# Tuning a minibinder against spermidine N(1)-acetyltransferase

The target is spermidine N(1)-acetyltransferase from Actinomycetes: MTDPHILLPGQRVSLAMPDRDHLPDYHRWENDPGTILGFGTQVPQSWEVRAGGWEAAGRNRDFPQFEVITTEERTPVGLTTLQIDSAVRTAEYVILLAPEVRGQGLATEATALTLRWAFEYAALRMVWLKVLEPNAAGLTAYEKAGFKPAGRLRQSGYWRGRPCDELLMDAVAEDFPATP

The starting minibinder is: VLDIRLSPVDDEPDGLFRKGTIVSYNDRRSRRRYVGAVLAVEEETLTVYFPDRMPNGRPIRVRRQ

Predicted structure:
Amino acid sequence: MTDPHILLPGQRVSLAMPDRDHLPDYHRWENDPGTILGFGTQVPQSWEVRAGGWEAAGRNRDFPQFEVITTEERTPVGLTTLQIDSAVRTAEYVILLAPEVRGQGLATEATALTLRWAFEYAALRMVWLKVLEPNAAGLTAYEKAGFKPAGRLRQSGYWRGRPCDELLMDAVAEDFPATP
Amino acid sequence: VLDIRLSPVDDEPDGLFRKGTIVSYNDRRSRRRYVGAVLAVEEETLTVYFPDRMPNGRPIRVRRQ
């Protein structure tokens, strides 16, 4: 490990701390029309609002965020986020990749690294997510990273202007023994 | 306009909310703690942004105490 900003090294991608200088990239990725899946609406967010929240996001210990970087080039390519329920030590997982790197299999490793942090460092008991049923790439990536089906919310989402189901998936700490 | 109790994250001697103040509140229904920033102070409301509340969430207006 030769870069002090890398938190968890990986093969193709690594996790690093979010960087204020990369905030314009985060803003672009978040506002990309293909980014928001599973929430039912896409509402553009102004730069002023996004930048105004930077300190607050860094001050919430129940809201860890990680920058996904390419391991060789150190290029920022995404964000992963845990939204922690500290009373029961569980979290909801969200991942966002830059549009230009989607479909390249990077989500699986980014997700696996974030789960490693969640279970080995944050001592969470379980991590869960929602994914739109038509999102086959997302489902594949989450399954490969160790998430398992946990449920279905019927007609709770939108995909390309049509109602769709949302799938719940979870990962439990006991399935991820600590690795050296 | 929402009527929720905001707490400053840092101890402020005067207890005043101003632009840039970092605030928190606990949502009992979701059991989550949200941390946000005051973006604007108006006569009867604050505009507050909580980046951890929803992706692409909008600032909300909170009744001033």

Nothing here was tested at the bench: every structure and every effect on binding is a computed prediction.

1. What does Val9Ala/Ile22Ser/Ala37Lys/Gly57Tyr do to the starting binder? Predicted affinity is far lower, and the model cannot place the variant reliably. The binder's Ile22, on its second strand, had rested against the target's helical Glu55 and Ala56, while Gly57 made a backbone hydrogen bond to target Gln45. Serine offers less packing surface, and lysine and tyrosine may crowd their sites, but their effects cannot be separated.

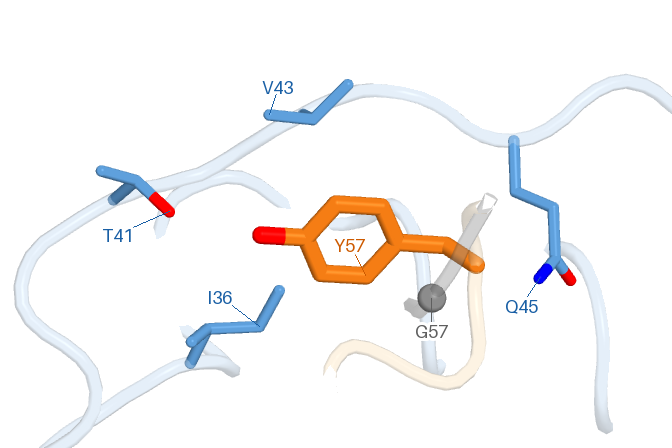
Gly57Tyr overlaid on the parent's pose near Ile36, Thr41, Val43 and Gln45, with the old residue gray, the new one orange and the target blue. These views use one predicted model apiece and draw its polar contacts as dashes; the discussion ignores those that don't recur across predictions.

2. How does Ser30Lys/Arg33His/Pro51Tyr fare? It is strongly disfavored by the calculation, with no dependable docking. In the parent, the loop residue Pro51 sits against the target's Gly53, Ala56 and Ala57, a spot that may be too tight for tyrosine. Ser30 only grazed the target, and Arg33 bonded to target Asn60 through its backbone.

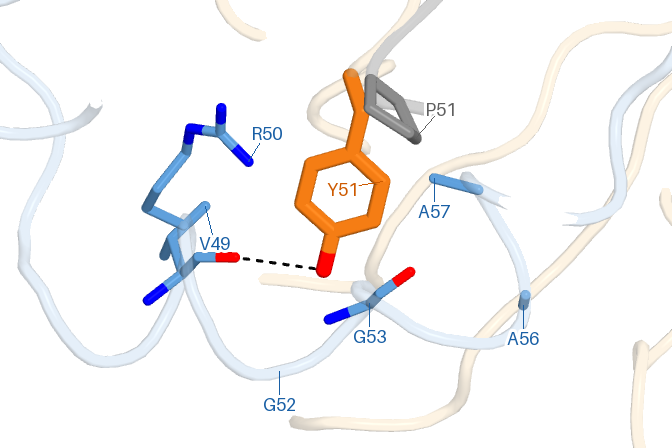
Pro51Tyr beside target Gly53, Ala56 and Ala57.

3. What about Pro51Glu alone? It underperforms badly in silico. Glutamate gains a salt bridge to target Arg50, but approaches the like-charged Glu30 and keeps only Ala57 of proline's partners. The binder's Ile22 and Leu39 also lose some packing on that helix. The site seems to prefer proline's compact, nonpolar ring.

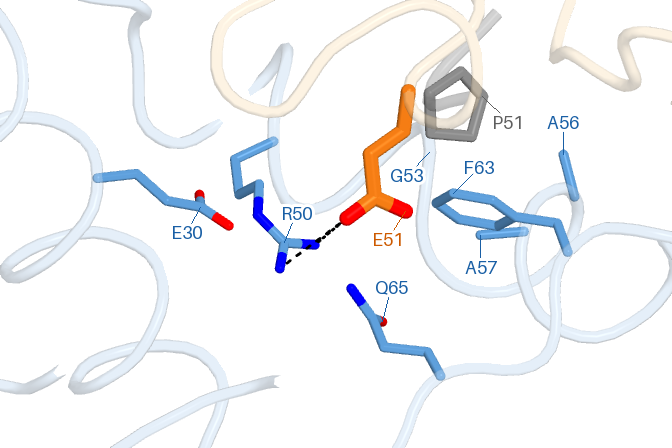
Pro51Glu with target Glu30, Arg50, Gly53, Ala56 and Ala57.

4. Where does Ala37Met/Tyr49Lys/Arg58Leu lead? To much lower predicted affinity and an uncertain binding mode. Tyr49, on the binder's fourth strand, had covered target Val49 and Gly53 and hydrogen-bonded to Gln45, a combination flexible lysine would struggle to reproduce. Replacing Arg58, which lay against target Val43, or enlarging Ala37 could also contribute.

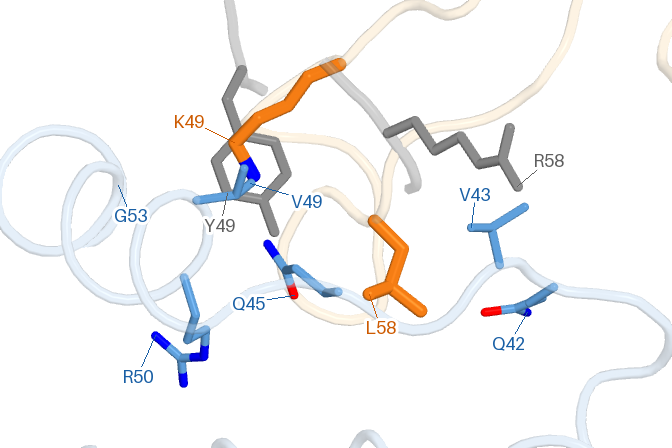
Tyr49Lys and Arg58Leu near target Val43, Gln45, Val49 and Gly53.

5. What happens with Asp52Asn, in a binder loop? Predicted affinity is higher, and this design becomes the parent. The aspartate had hydrogen-bonded to target Asn60. Asparagine gives that up, stays against Phe63, and packs and bonds with Gln83, while the binder's Arg32 loses its own bond to Gln83 and Leu39 slips off Gly52. A neutral amide that can also donate hydrogen bonds may suit this fairly acidic region better than a negative charge.

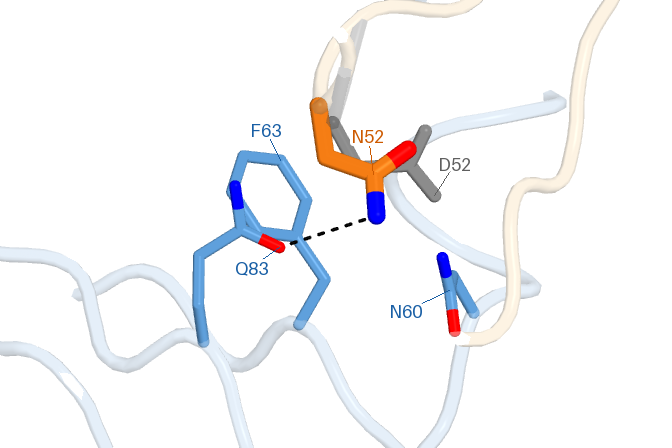
Asp52Asn with target Asn60, Phe63 and Gln83.

6. How does the new parent respond to Val9Tyr/Ala37Leu/Asn56Lys? The calculation disfavors it heavily and finds no convincing placement. The original residues only brushed the target: Val9 at Arg59, Ala37 at Gly52 and Ala56, and Asn56 at Thr41. Every replacement is larger, so crowding is plausible, though the contacts do not settle it.

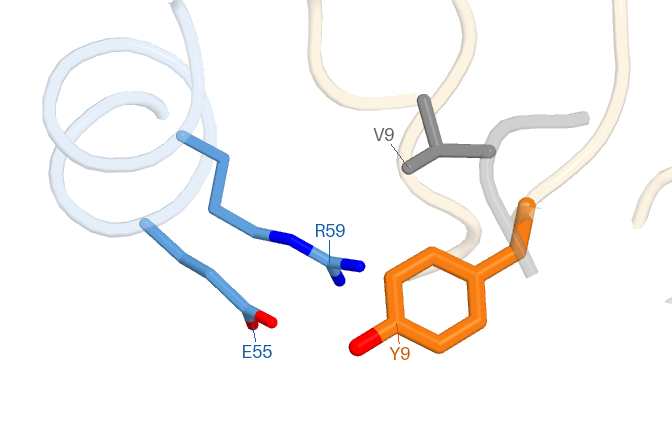
Val9Tyr overlaid on the parent's pose beside target Glu55 and Arg59.

7. What comes of Pro8Phe/Phe17Tyr/Ala40Arg/Met54Arg? This variant outperforms the parent in silico, and all four changes are carried forward. None of the old residues had a lasting contact with the target, and among the new ones only Arg54 does. It reaches from a loop to form a salt bridge with target Glu92, despite the positive Lys130 nearby. That pairing could explain the gain, but the change was never tried alone.

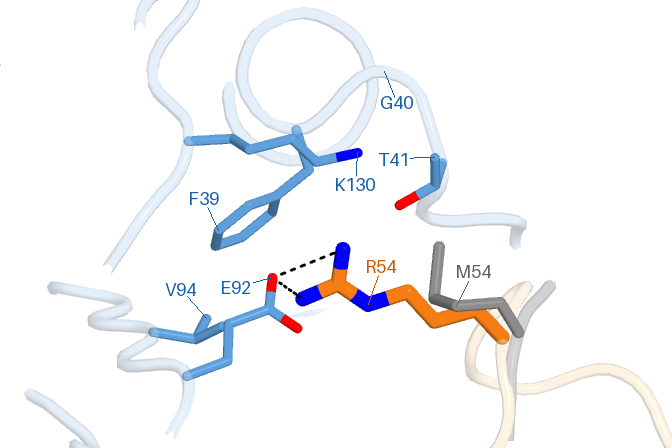
Met54Arg near target Thr41, Glu92 and Lys130.

8. What is the effect of Val9Leu/Arg31Glu/Pro59Thr? Predicted affinity falls steeply. Arg31, on the binder's third strand, had packed and formed a salt bridge with target Asp85, and glutamate now sets one negative charge beside another. That repulsion is a likely cost, though Thr59 also loosens the contact with target Val49, and Arg58 leaves Val43. Leu9 gains packing on target Arg59, evidently too little to compensate.

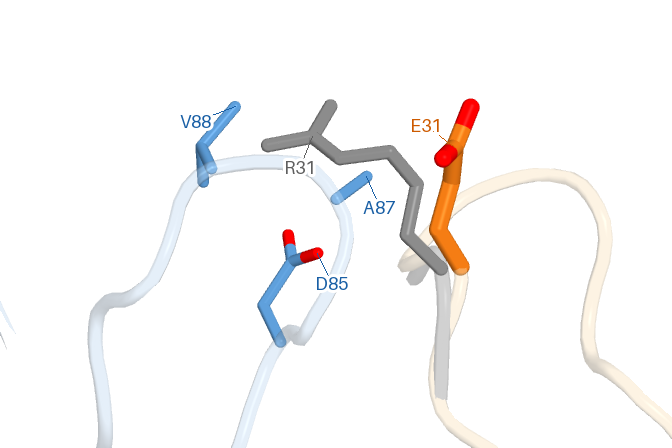
Arg31Glu beside target Asp85, Ala87 and Val88.

9. And Asp10Asn/Arg31Tyr/Arg32Gln/Ala37Met? It does far worse than the parent in silico, with no trustworthy complex. The step removes the charges that paired the binder's Asp10 with target Arg59, Arg31 with Asp85, and Arg32 with Glu92. Losing those salt bridges is a reasonable explanation, although methionine may also fit poorly beside the target helix.

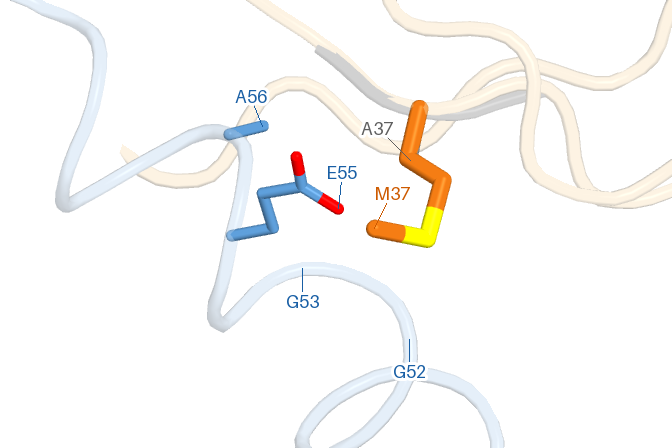
Ala37Met overlaid on the parent's pose near target Gly52, Glu55 and Ala56.

10. What do the loop changes Leu2Glu/Arg5Pro/Ser30Thr bring? They are favored by the calculation and pass into the parent. Positions 2 and 5 stay clear of the target, and Thr30 skims target Asp85 just as serine did, so direct contacts do not explain the gain. Elsewhere, the binder's Arg32 and Tyr34 settle against target Phe63, and Arg32 regains its hydrogen bond to Gln83 as Asn52 lets go of that residue.

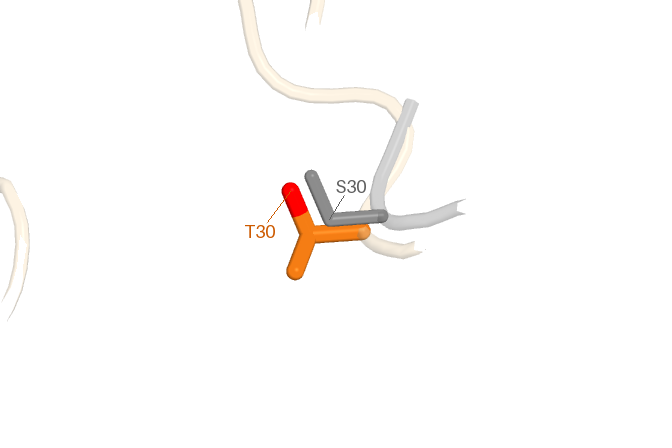
Ser30Thr, with no target residue close enough to be drawn.

11. How does Asp10Asn/Arg31Leu/Arg32Lys/Arg58Lys compare? Its predicted affinity is much lower, and its position on the target is unresolved. Asn10 and Leu31 cannot keep the salt bridges to target Arg59 and Asp85. Lys32 retains a positive charge, but lacks the broad, flat group with which arginine could lie on Phe63 while engaging Gln83 and Glu92. Any of these losses may matter.

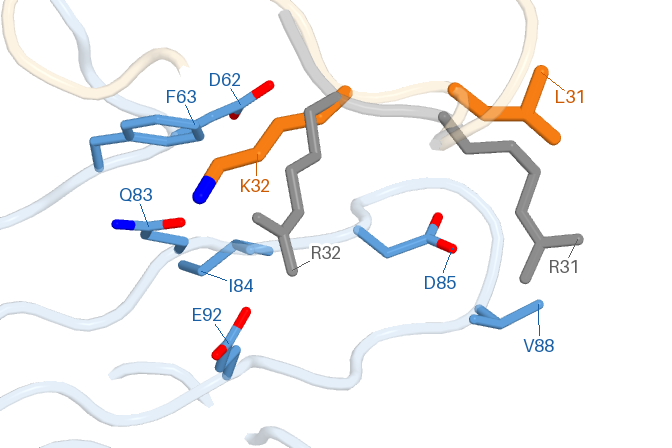
Arg32Lys and Arg31Leu overlaid on the parent's pose near target Phe63, Gln83, Asp85 and Glu92.

12. What follows from Lys19Ala/Arg32Lys/Tyr49Asp/Pro51Val? The variant is sharply disfavored by the calculation, which yields no credible pose. Lys19 hardly reached target Glu48, but the other changes replace well-connected residues. Aspartate puts a short, charged side chain where tyrosine covered target Val49 and Gly53, and valine removes the proline ring next to it. Together they may disrupt the fit along the target helix.

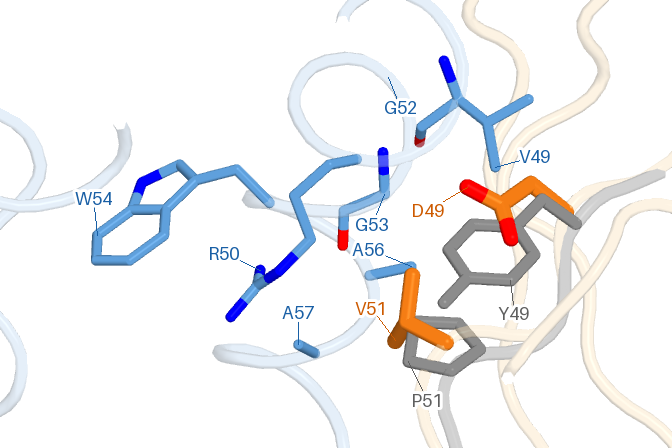
Pro51Val and Tyr49Asp overlaid on the parent's pose near target Val49, Gly53, Ala56 and Ala57.

13. How does Arg32Ile/Asn52Asp/Gly57Trp/Gln65Asn turn out? It underperforms by a wide margin in silico. Ile32 packs on target Phe63 and Asp85 but loses arginine's polar links to Gln83 and Glu92, while Asp52 restores a negative charge nearby. Asp52 and Trp57 gain backbone hydrogen bonds to target Gln83 and Gln45, respectively, and position 65 remains out of contact. Meanwhile binder residues 54 to 56 lose contacts with target Thr41 and Val43, so the cost may be spread across both areas.

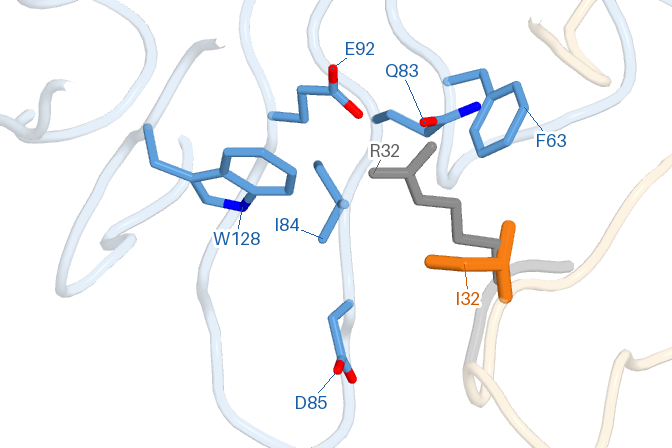
Arg32Ile among target Phe63, Gln83, Asp85 and Glu92.

14. What does Asp10Gln/Ala37Tyr/Leu39Gln/Arg54Phe do? Predicted affinity drops a long way, and no reliable complex emerges. Gln10 and Phe54 lack the charges that paired with target Arg59 and Glu92. On the binder's third strand, polar glutamine replaces the leucine that covered target Val49 and Gly52, and tyrosine adds bulk beside the same helix. No single cause can be picked out.

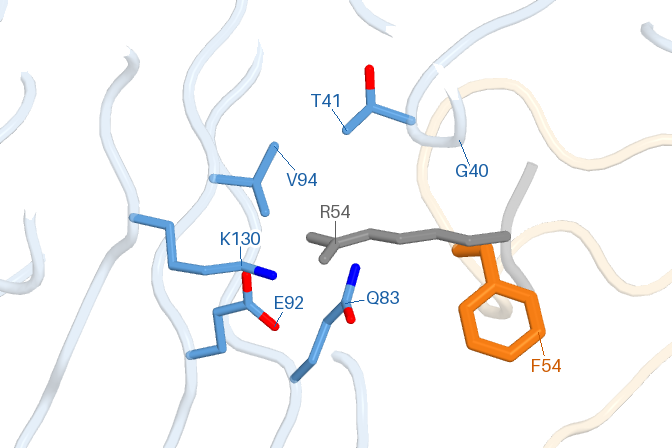
Arg54Phe overlaid on the parent's pose near target Thr41, Glu92 and Lys130.

15. What about Tyr49Met by itself? The calculation strongly disfavors it. Methionine still packs on target Val49 and Gly53 but loses the hydrogen bond to Gln45. The binder's Arg31, Arg54 and Pro55 also lose packing, despite new hydrogen bonds from Arg54 to target Gln83 and from Asn56 to Gln45. Hydrophobic contact alone appears insufficient here, and tyrosine's rigid ring and hydroxyl may help hold the whole interface in place.

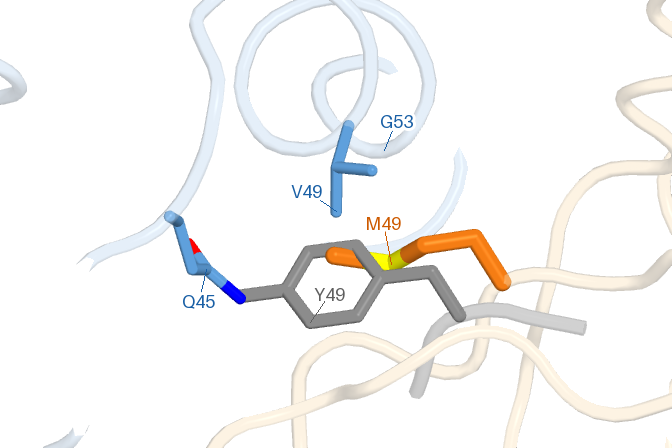
Tyr49Met with target Gln45, Val49 and Gly53.

The best design comes from step 10 and includes the changes from steps 5 and 7. Its interface is modelled with confidence, and its predicted affinity is far higher than the starting binder's: VEDIPLSFVDDEPDGLYRKGTIVSYNDRRTRRRYVGAVLRVEEETLTVYFPNRRPNGRPIRVRRQ

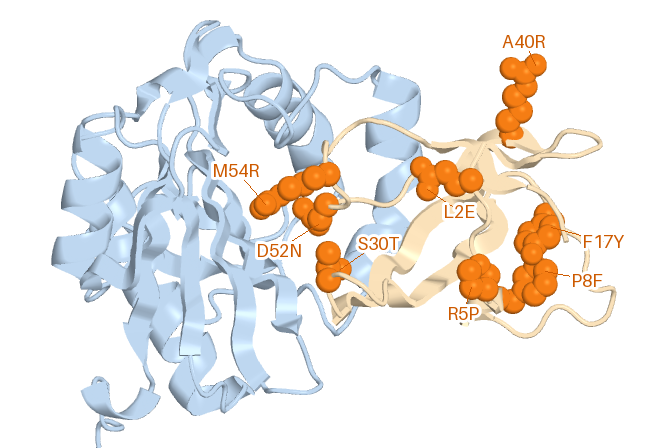
The final complex, with the target pale blue, the binder pale orange and side chains that differ from the start shown as orange spheres.

Along the target helix from Val49 to Ala57, the predictions favor close, mostly nonpolar packing, supplied by the binder's Ile22, Val35, Leu39, Pro51 and Pro59. Tyr49 adds a ring that can also hydrogen-bond to target Gln45. Single changes give the clearest support for keeping Tyr49 and Pro51, and for choosing neutral asparagine over aspartate at binder position 52.

Around that patch, the favored design matches charges: binder Asp10 with target Arg59, Arg31 with Asp85, and both Arg32 and Arg54 with Glu92. Arg32, Tyr34 and Asn52 gather on target Phe63, while binder residues 54 to 56 follow the target loop from Thr41 to Val43, with Asn56 providing hydrogen bonds.

The calculations argue against acidic residues at binder positions 31, 51 and 52, against removing salt-bridge partners, and against enlarging Ala37 or Gly57. Except at positions 51 and 52, those cautions come from combined changes, so they are less certain for any one residue.